Student: What surface of the target does this antibody Fv cover?

Tutor: A mostly helical face of a helix-turn-helix protein from Bacillota, along with the adjoining loops. All structures and binding outcomes here are computed predictions, not measurements.

Student: The target sequence is: MIQERKVHENVELIRVAKGVTKKYIADKLGLSLQGYRHIGNGAVSLDVERLKIIADALGEDVKIFFKSELTDEVINRINNSIHNK

The starting Fv is: VH: QVQLVQSGAEVKKPGSSVKVSCKASGGSISDYAVSWVRQAPGQGLEWMGWIIMIFGKANYAQKFQGRVIITADESSNTAYMELNSLKSEDTAVYYCAKEKDDDDEYGPFDFSLIFDIWGQGTMVTVSS VL: DIVLTQTPLSLPVSLGDQASISCRSSQSLVYNGYETYLHWYLQKPGQSPKLLIYKASNRASGVPDRFSGSGSGTDFTLKISRVEAEDLGVYFCSQALYVDSLTFGAGTKLELK

Folding the sequences together gives this model.
Amino acid sequence: MIQERKVHENVELIRVAKGVTKKYIADKLGLSLQGYRHIGNGAVSLDVERLKIIADALGEDVKIFFKSELTDEVINRINNSIHNK
Amino acid sequence: QVQLVQSGAEVKKPGSSVKVSCKASGGSISDYAVSWVRQAPGQGLEWMGWIIMIFGKANYAQKFQGRVIITADESSNTAYMELNSLKSEDTAVYYCAKEKDDDDEYGPFDFSLIFDIWGQGTMVTVSS
Amino acid sequence: DIVLTQTPLSLPVSLGDQASISCRSSQSLVYNGYETYLHWYLQKPGQSPKLLIYKASNRASGVPDRFSGSGSGTDFTLKISRVEAEDLGVYFCSQALYVDSLTFGAGTKLELK
Repeated sequence: MIQERKVHENVELIRVAKGVTKKYIADKLGLSLQGYRHIGNGAVSLDVERLKIIADALGEDVKIFFKSELTDEVINRINNSIHNK
Repeated sequence: QVQLVQSGAEVKKPGSSVKVSCKASGGSISDYAVSWVRQAPGQGLEWMGWIIMIFGKANYAQKFQGRVIITADESSNTAYMELNSLKSEDTAVYYCAKEKDDDDEYGPFDFSLIFDIWGQGTMVTVSS
Repeated sequence: DIVLTQTPLSLPVSLGDQASISCRSSQSLVYNGYETYLHWYLQKPGQSPKLLIYKASNRASGVPDRFSGSGSGTDFTLKISRVEAEDLGVYFCSQALYVDSLTFGAGTKLELK
């Protein structure tokens, strides 16, 4: 059984894998840390315009957040870079 | 620090509505979730829903969907809970509560509907 | 909904006793392999609930170190190393694993023998 993660979950996985703080993303969005928290945890829906800002801030194509397989490929690249370099 | 002060006790007839206010002082609560929780006499706690003022986002427990309306006025730093079609079973103390600050800038999935500041409670009595 | 089952429902003690309260969840409260979203509150007679423990084991500000929380997954315990009179009241566990589903246990009344 394959379970696709929600977009906000894929965002948070990439943010953590890249070592980026919630505050950094919040600043890019014009929100407080508390404001971003509600987007990151899914309490507030993540709209497309905010997702584009987040993707730019994380240095990724927005498409990776829509597919958990693509998200996992990016995380694996980050982890392999740490171990193979 | 932040304090939550609720409106006074109310006595209501079945079929009517009640609206309870929750005003914050000592700091803005507009970017925090504010929950409403009730407690019938001698009973446990029951979550009703929450609102985040800056997003205008309200969410309701399924049991209360269609009967409860949670709103806020950011300019007055006040949240409201309105419960419609009151029954005797709705006799309870109604609390508002503010979620705790998220002080972990790094950790993922930090969902924190953890309530560190509570209002004093508002007794609502529904009697024929 | 996630069901939280507290045991015992009533816990008679003498002052100075160690007390232990259990909360069992119908499903794991660990979100995606990360934090555990189980919390504890104390409600003293005639008062609003007060936060004691959050995320299973973190003491809230001003909570004495005689309170400790432990457990993970589905089984959680709140311990009081030496009960004081100010500790009497009803203890509730709560879960907030998902933003649209917040539930409480039925409560455990800590009372004098």

How do we tell their residues apart?

Tutor: Binder residues are marked heavy or light, and unmarked ones are the target's. Numbering runs sequentially along each chain.

Student: The first round makes heavy Glu99→Asp, heavy Tyr106→Phe and light Tyr31→Met. The glutamate forms a salt bridge with Arg37 and a hydrogen bond with His38. The heavy tyrosine lies against Thr21, its backbone bonding to Arg15, and the light one hydrogen-bonds to Glu9. Tell me what this does to predicted affinity.

Tutor: It lowers predicted affinity sharply, so the starting design remains the incumbent, our best so far. No reliable binding pose emerges, so contacts cannot show which substitution is responsible.

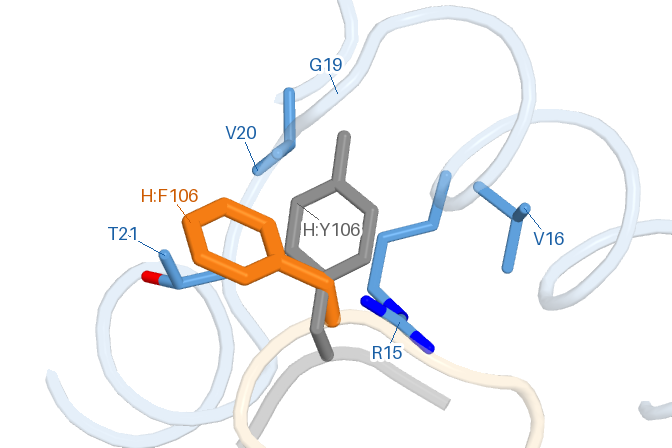
Heavy Tyr106→Phe is shown near Arg15 and Thr21, with the old side chain gray, the new one orange and target residues blue. The close-ups each come from a single predicted structure, whose polar contacts are dashed; a bond that most other predictions lack is treated as absent in the text.

Student: Next come heavy Tyr32→Phe, Phe109→Met and Phe111→Tyr. The first site touches Gln34, the second Glu9, Glu12 and Leu13, and the third Asn41. Is this variant predicted to be a stronger binder than the incumbent?

Tutor: No, it is predicted to be weaker and is dropped. Heavy Phe32 keeps Gln34, but the methionine shifts toward Lys22, Tyr36 and Arg37, heavy Tyr111 only grazes Asn41, and heavy Pro108 leaves Val16. The long CDR-H3 loop may sit less snugly.

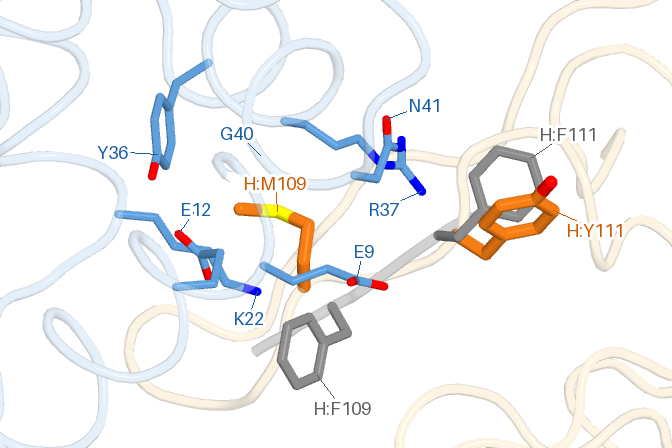
Heavy Phe109→Met and Phe111→Tyr appear with Glu12, Tyr36, Arg37 and Asn41.

Student: Now heavy Ile54→Tyr, heavy Asp110→Trp and light Val99→Asn. The isoleucine brushes Gly35, the aspartate skims Lys22, Arg37 and Asn41, and the valine rests on Ala43. Briefly, what is the expected effect?

Tutor: They are expected to enhance binding, and all three carry forward. Heavy Trp110 lies across Glu9, Glu12 and Leu13, while heavy Phe109 trades Glu9 for Lys22 and Tyr36. The new tyrosine and asparagine make only glancing contact. A broad ring covering the helix is the likeliest explanation, though it is not tested alone.

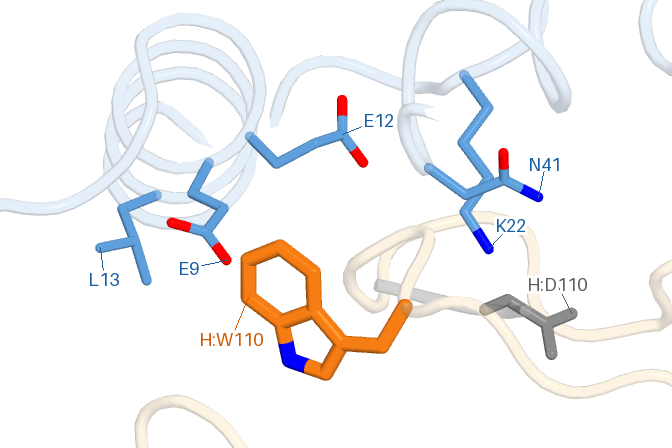
Heavy Asp110→Trp is shown with Glu9, Glu12 and Leu13.

Student: Take heavy Tyr32→Arg and Tyr54→Phe, where the old rings lean on Gln34 and graze Leu31, respectively. Would weaker binding be expected?

Tutor: Yes, weaker binding is predicted, so neither stays. The arginine still meets Gln34, and the phenylalanine settles against Leu31. Light Asn32 loses a hydrogen bond to Glu9, but other contacts form, leaving no clear explanation.

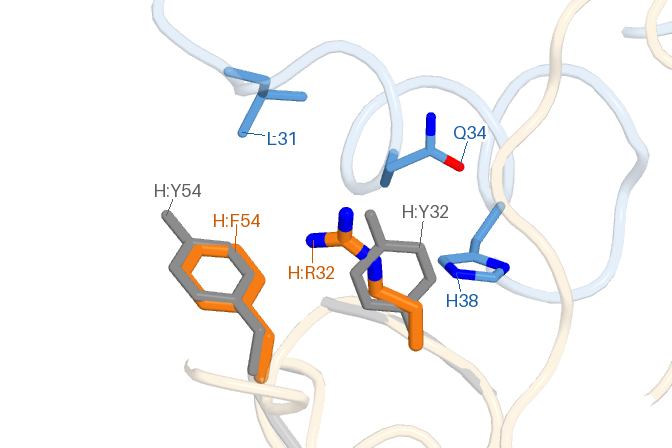
Heavy Tyr32→Arg and Tyr54→Phe appear beside Leu31, Gln34 and His38.

Student: Then heavy Asp102→Ser, Tyr106→Trp and Phe111→Asn. The aspartate pairs with Lys22, the tyrosine covers the loop from Gly19 to Thr21, and the phenylalanine touches Asn41 and Ala43. Is the Fv predicted to bind better?

Tutor: No, worse in the prediction, and the incumbent holds. The serine makes a backbone hydrogen bond with Gln34, the tryptophan misses Val20, and the asparagine bonds to Arg37. These new polar contacts probably do not repay the lost salt bridge and packing.

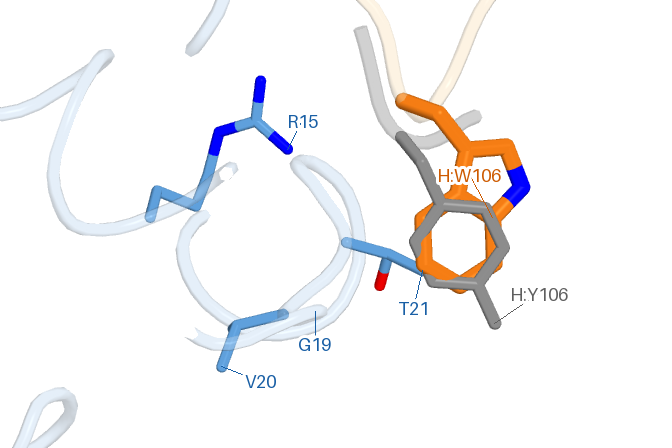
Heavy Tyr106→Trp is shown with Arg15, Gly19, Val20 and Thr21.

Student: Consider heavy Glu99→Ile and Phe109→Gln. The glutamate holds Arg37 and His38, while the ring nestles among Glu12, Lys22, Tyr36, Arg37, Gly40 and Asn41. What happens to computed affinity?

Tutor: Predicted affinity falls steeply, and both are discarded. The complex is too uncertain to describe new contacts. Removing a charge partner for Arg37 while making its nonpolar neighbor polar could plausibly unsettle the site.

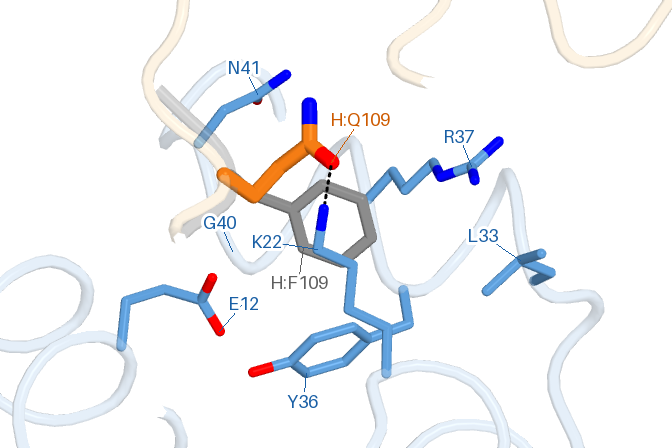
Heavy Phe109→Gln appears among Glu12, Lys22, Tyr36 and Arg37.

Student: This round has heavy Tyr32→Gln, Tyr54→Met and Glu99→Ser. The tyrosines meet Gln34 and, faintly, Leu31, and the glutamate again holds Arg37 and His38. Is the variant expected to be stronger?

Tutor: No, it is modelled as far weaker and set aside. The serine finds no lasting partner, the other two make only faint contact, and heavy Trp110 slips off Glu12 and Leu13. Every variant replacing heavy Glu99 fares much worse, even with aspartate, suggesting that both charge and reach matter, although other substitutions always accompany it.

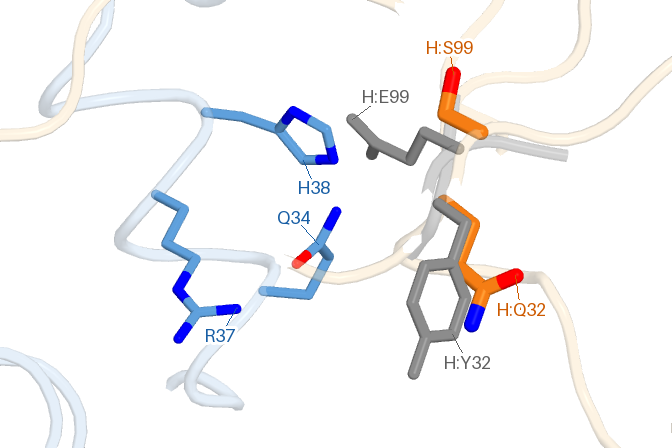
Heavy Glu99→Ser and Tyr32→Gln are shown with Gln34, Arg37 and His38.

Student: Next are heavy Phe109→Leu, in that pocket between Glu12 and Tyr36, and heavy Ser112→Asp, where the serine just reaches Arg37. In short, what effect is expected?

Tutor: Enhanced binding is expected, and both join the incumbent. The leucine keeps the ring's partners, and the aspartate still only skims Arg37, so the contacts do not explain the gain. An extra negative charge near that arginine might help.

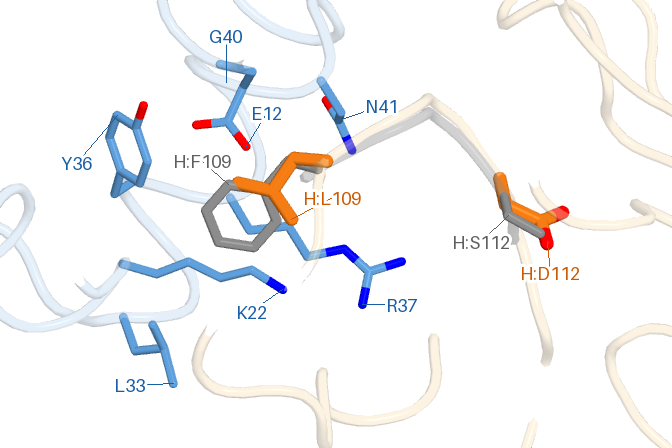
Heavy Phe109→Leu and Ser112→Asp appear with Glu12, Tyr36 and Arg37.

Student: What about heavy Tyr106→Ser and Phe111→Leu, whose rings now rest on Gly19 and Ala43, respectively? Would poorer binding be predicted?

Tutor: Yes, poorer binding is expected, so the rings stay. The serine preserves the backbone bond to Arg15 but loses Gly19, and the leucine merely brushes Asn41. The smaller side chains seem to leave these target loops less well covered.

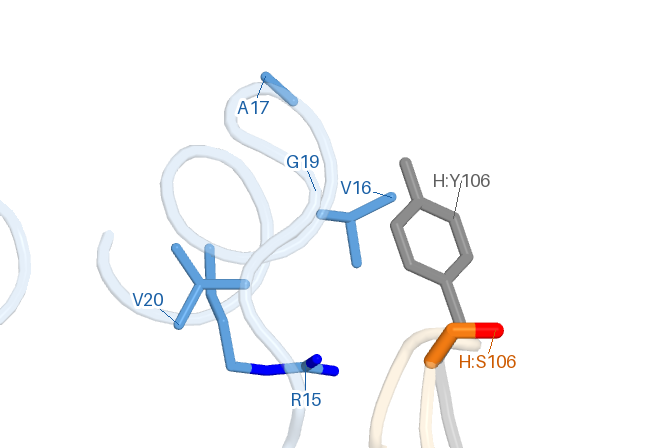
Heavy Tyr106→Ser is shown near Arg15, Gly19 and Val20.

Student: Now heavy Tyr54→Ala, heavy Leu109→Phe and light Tyr31→Leu. The heavy tyrosine lies against Leu31, the leucine fills its pocket, and the light tyrosine hydrogen-bonds to Glu9. Does the modelled Fv bind better?

Tutor: No, about the same by prediction, so the incumbent stands. The Leu31 contact and the Glu9 bond disappear, while phenylalanine keeps the pocket contacts. Apparently those outer contacts are dispensable here, and the pocket accepts either nonpolar residue.

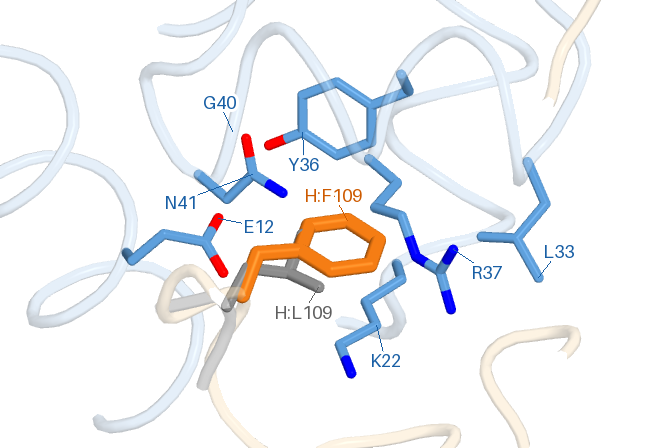
Heavy Leu109→Phe appears among Glu12, Lys22, Tyr36 and Asn41.

Student: Then heavy Asp102→Pro, heavy Gly107→His and light Tyr31→Phe. The aspartate pairs with Lys22, the glycine backbone bonds to Arg15 and Lys22, and the tyrosine bonds to Glu9. Tell me the predicted effect on affinity.

Tutor: Computed affinity drops a long way, and none is kept. The histidine retains the backbone bonds, but the proline rests on Arg37 with no salt bridge, and the phenylalanine lacks the hydroxyl for Glu9. Losing the Lys22 pairing may hurt, as may altering the loop's flexibility.

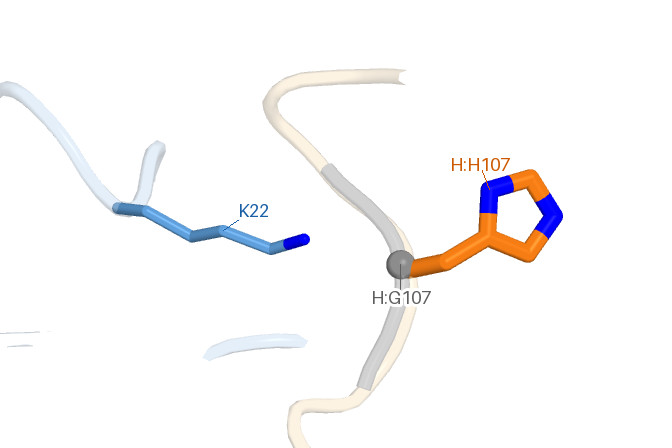
Heavy Gly107→His is shown beside Lys22.

Student: Here are heavy Ala33→Ile, light Glu35→Pro and light Leu38→Val. The alanine hardly reaches His38, and neither light residue has a steady target contact. Is this expected to be a stronger binder?

Tutor: Yes, it is predicted to be stronger and becomes the incumbent. The isoleucine presses against His38, probably filling spare room. The new light residues stay off the target, yet light Tyr31 now packs against Glu9 and light Tyr34 against Leu13, so they may help by reshaping CDR-L1. The credit cannot be divided.

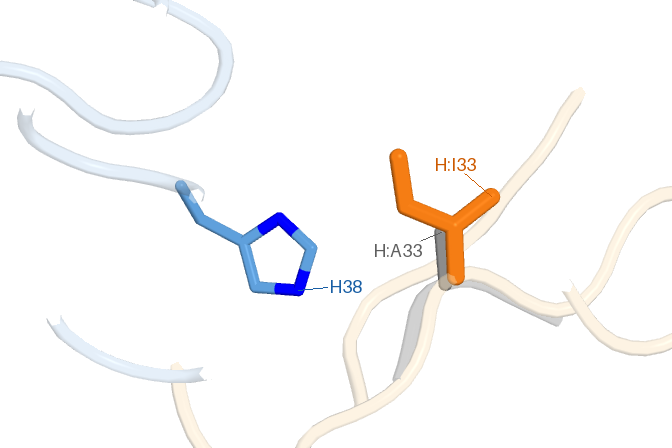
Heavy Ala33→Ile appears next to His38.

Student: Take heavy Asp102→Asn, heavy Pro108→Ala and light Tyr34→Gly. The aspartate engages Lys22 and Arg37, the proline Val16, and the tyrosine Leu13. What is the expected effect, in brief?

Tutor: They are expected to diminish binding greatly and are rejected. The asparagine touches Arg37 but cannot form the Lys22 salt bridge, the alanine only grazes the helix around Val16, and the glycine loses Leu13. Lost charge pairing and lost nonpolar contact probably add up.

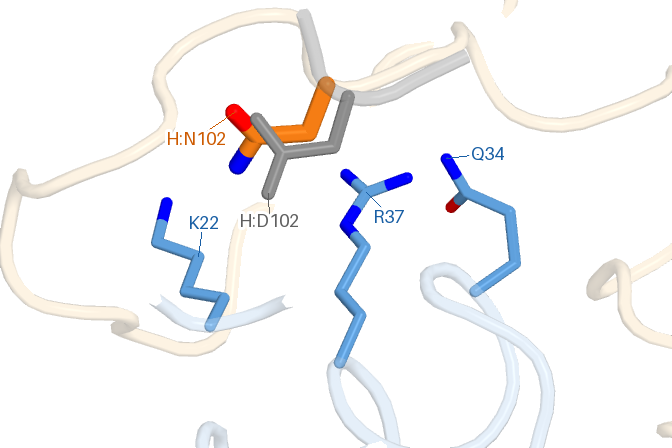
Heavy Asp102→Asn is shown with Lys22, Gln34 and Arg37.

Student: Next come heavy Asp104→Glu, heavy Leu109→Gln and light Tyr31→Asp. The old aspartate's backbone bonds to Lys22, the leucine occupies the pocket, and the tyrosine holds Glu9. Is weaker binding expected here?

Tutor: Yes, that is the prediction, and the incumbent is unchanged. Heavy Glu104 adds a backbone bond to Arg37, but the glutamine loses Tyr36 and Asn41, and light Asp31 disengages. The pocket may disfavor an amide, and Glu9 may repel a nearby acid.

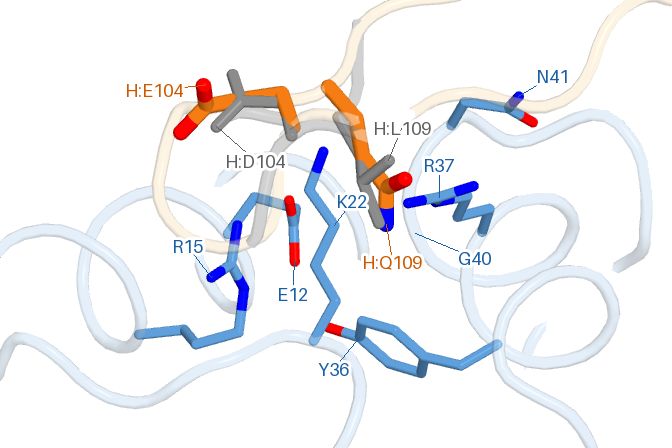
Heavy Leu109→Gln and Asp104→Glu appear with Lys22, Tyr36, Arg37 and Asn41.

Student: Now heavy Asp31→Ser, Gly107→Ser and Phe111→Tyr. The aspartate bonds to Ser32 and His38, the glycine to Arg15 and Lys22, and the ring covers Asn41 and Ala43. Is predicted binding better?

Tutor: No, it is modelled as worse, so these are left behind. Both serines preserve the hydrogen bonds, while the tyrosine keeps Ala43 but loses its packing on Asn41. Its hydroxyl may fit poorly, as the second round also suggests, though the contact change is small.

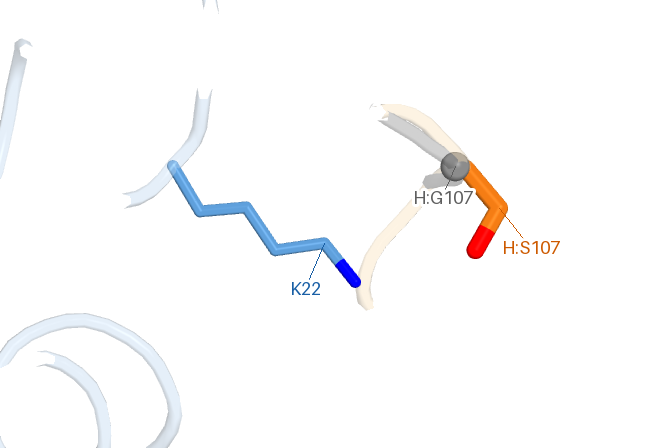
Heavy Gly107→Ser is shown near Lys22.

Student: Consider heavy Phe55→Tyr, Tyr106→Gln and Leu109→Phe. The old phenylalanine touches Gly35, Ile39 and Val44, the tyrosine spans Gly19 to Thr21, and the leucine sits in its pocket. What does this do to computed affinity?

Tutor: It lowers predicted affinity, so the incumbent remains. Heavy Tyr55 bonds to the Gly35 backbone but leaves Ile39, and heavy Gln106 keeps only its backbone bond to Arg15. The pocket contacts are unchanged, so lost packing at those other sites is the likelier cause.

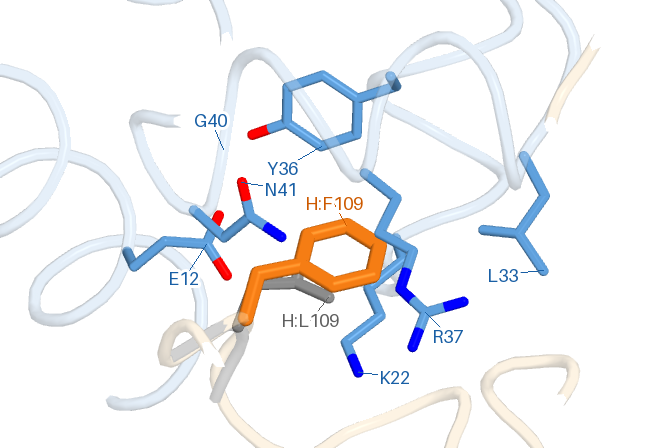
Heavy Leu109→Phe appears with Glu12, Tyr36, Arg37 and Gly40.

Student: Which design is best overall?

Tutor: The one carrying heavy Ala33→Ile, Ile54→Tyr, Phe109→Leu, Asp110→Trp and Ser112→Asp, with light Glu35→Pro, Leu38→Val and Val99→Asn. It is predicted to bind far better than the start, with a confidently modelled interface.

Its sequence is: VH: QVQLVQSGAEVKKPGSSVKVSCKASGGSISDYIVSWVRQAPGQGLEWMGWIIMYFGKANYAQKFQGRVIITADESSNTAYMELNSLKSEDTAVYYCAKEKDDDDEYGPLWFDLIFDIWGQGTMVTVSS VL: DIVLTQTPLSLPVSLGDQASISCRSSQSLVYNGYPTYVHWYLQKPGQSPKLLIYKASNRASGVPDRFSGSGSGTDFTLKISRVEAEDLGVYFCSQALYNDSLTFGAGTKLELK

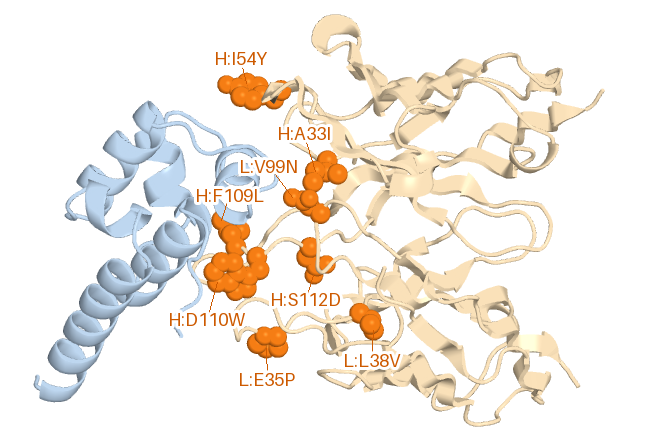
The whole final complex shows the target in pale blue and the binder in pale orange, with side chains that differ from the start as orange spheres.

Student: So what does this target want from a binder?

Tutor: Substitutions come in groups, so single-site lessons are inferences. The predictions favor an interface carried by CDR-H3, with acids facing the target's basic residues: heavy Glu99 at Arg37 and heavy Asp102 at Lys22. Around them they favor close packing, with leucine or phenylalanine at heavy 109, heavy Trp110 across Glu9, Glu12 and Leu13, heavy Tyr106 over the Gly19 loop, and heavy Phe111 on Asn41 and Ala43. Heavy Ile33 on His38, heavy Phe55 on Ile39 and Val44, heavy Pro108 on Val16 and light Tyr34 on Leu13 extend that cover.

They disfavor designs that neutralize either acid, shorten heavy Glu99, replace heavy Gly107 or Tyr106, or put polar groups at heavy 109 or 111. On this surface, a new hydrogen bond is not predicted to make up for lost salt bridges and packing.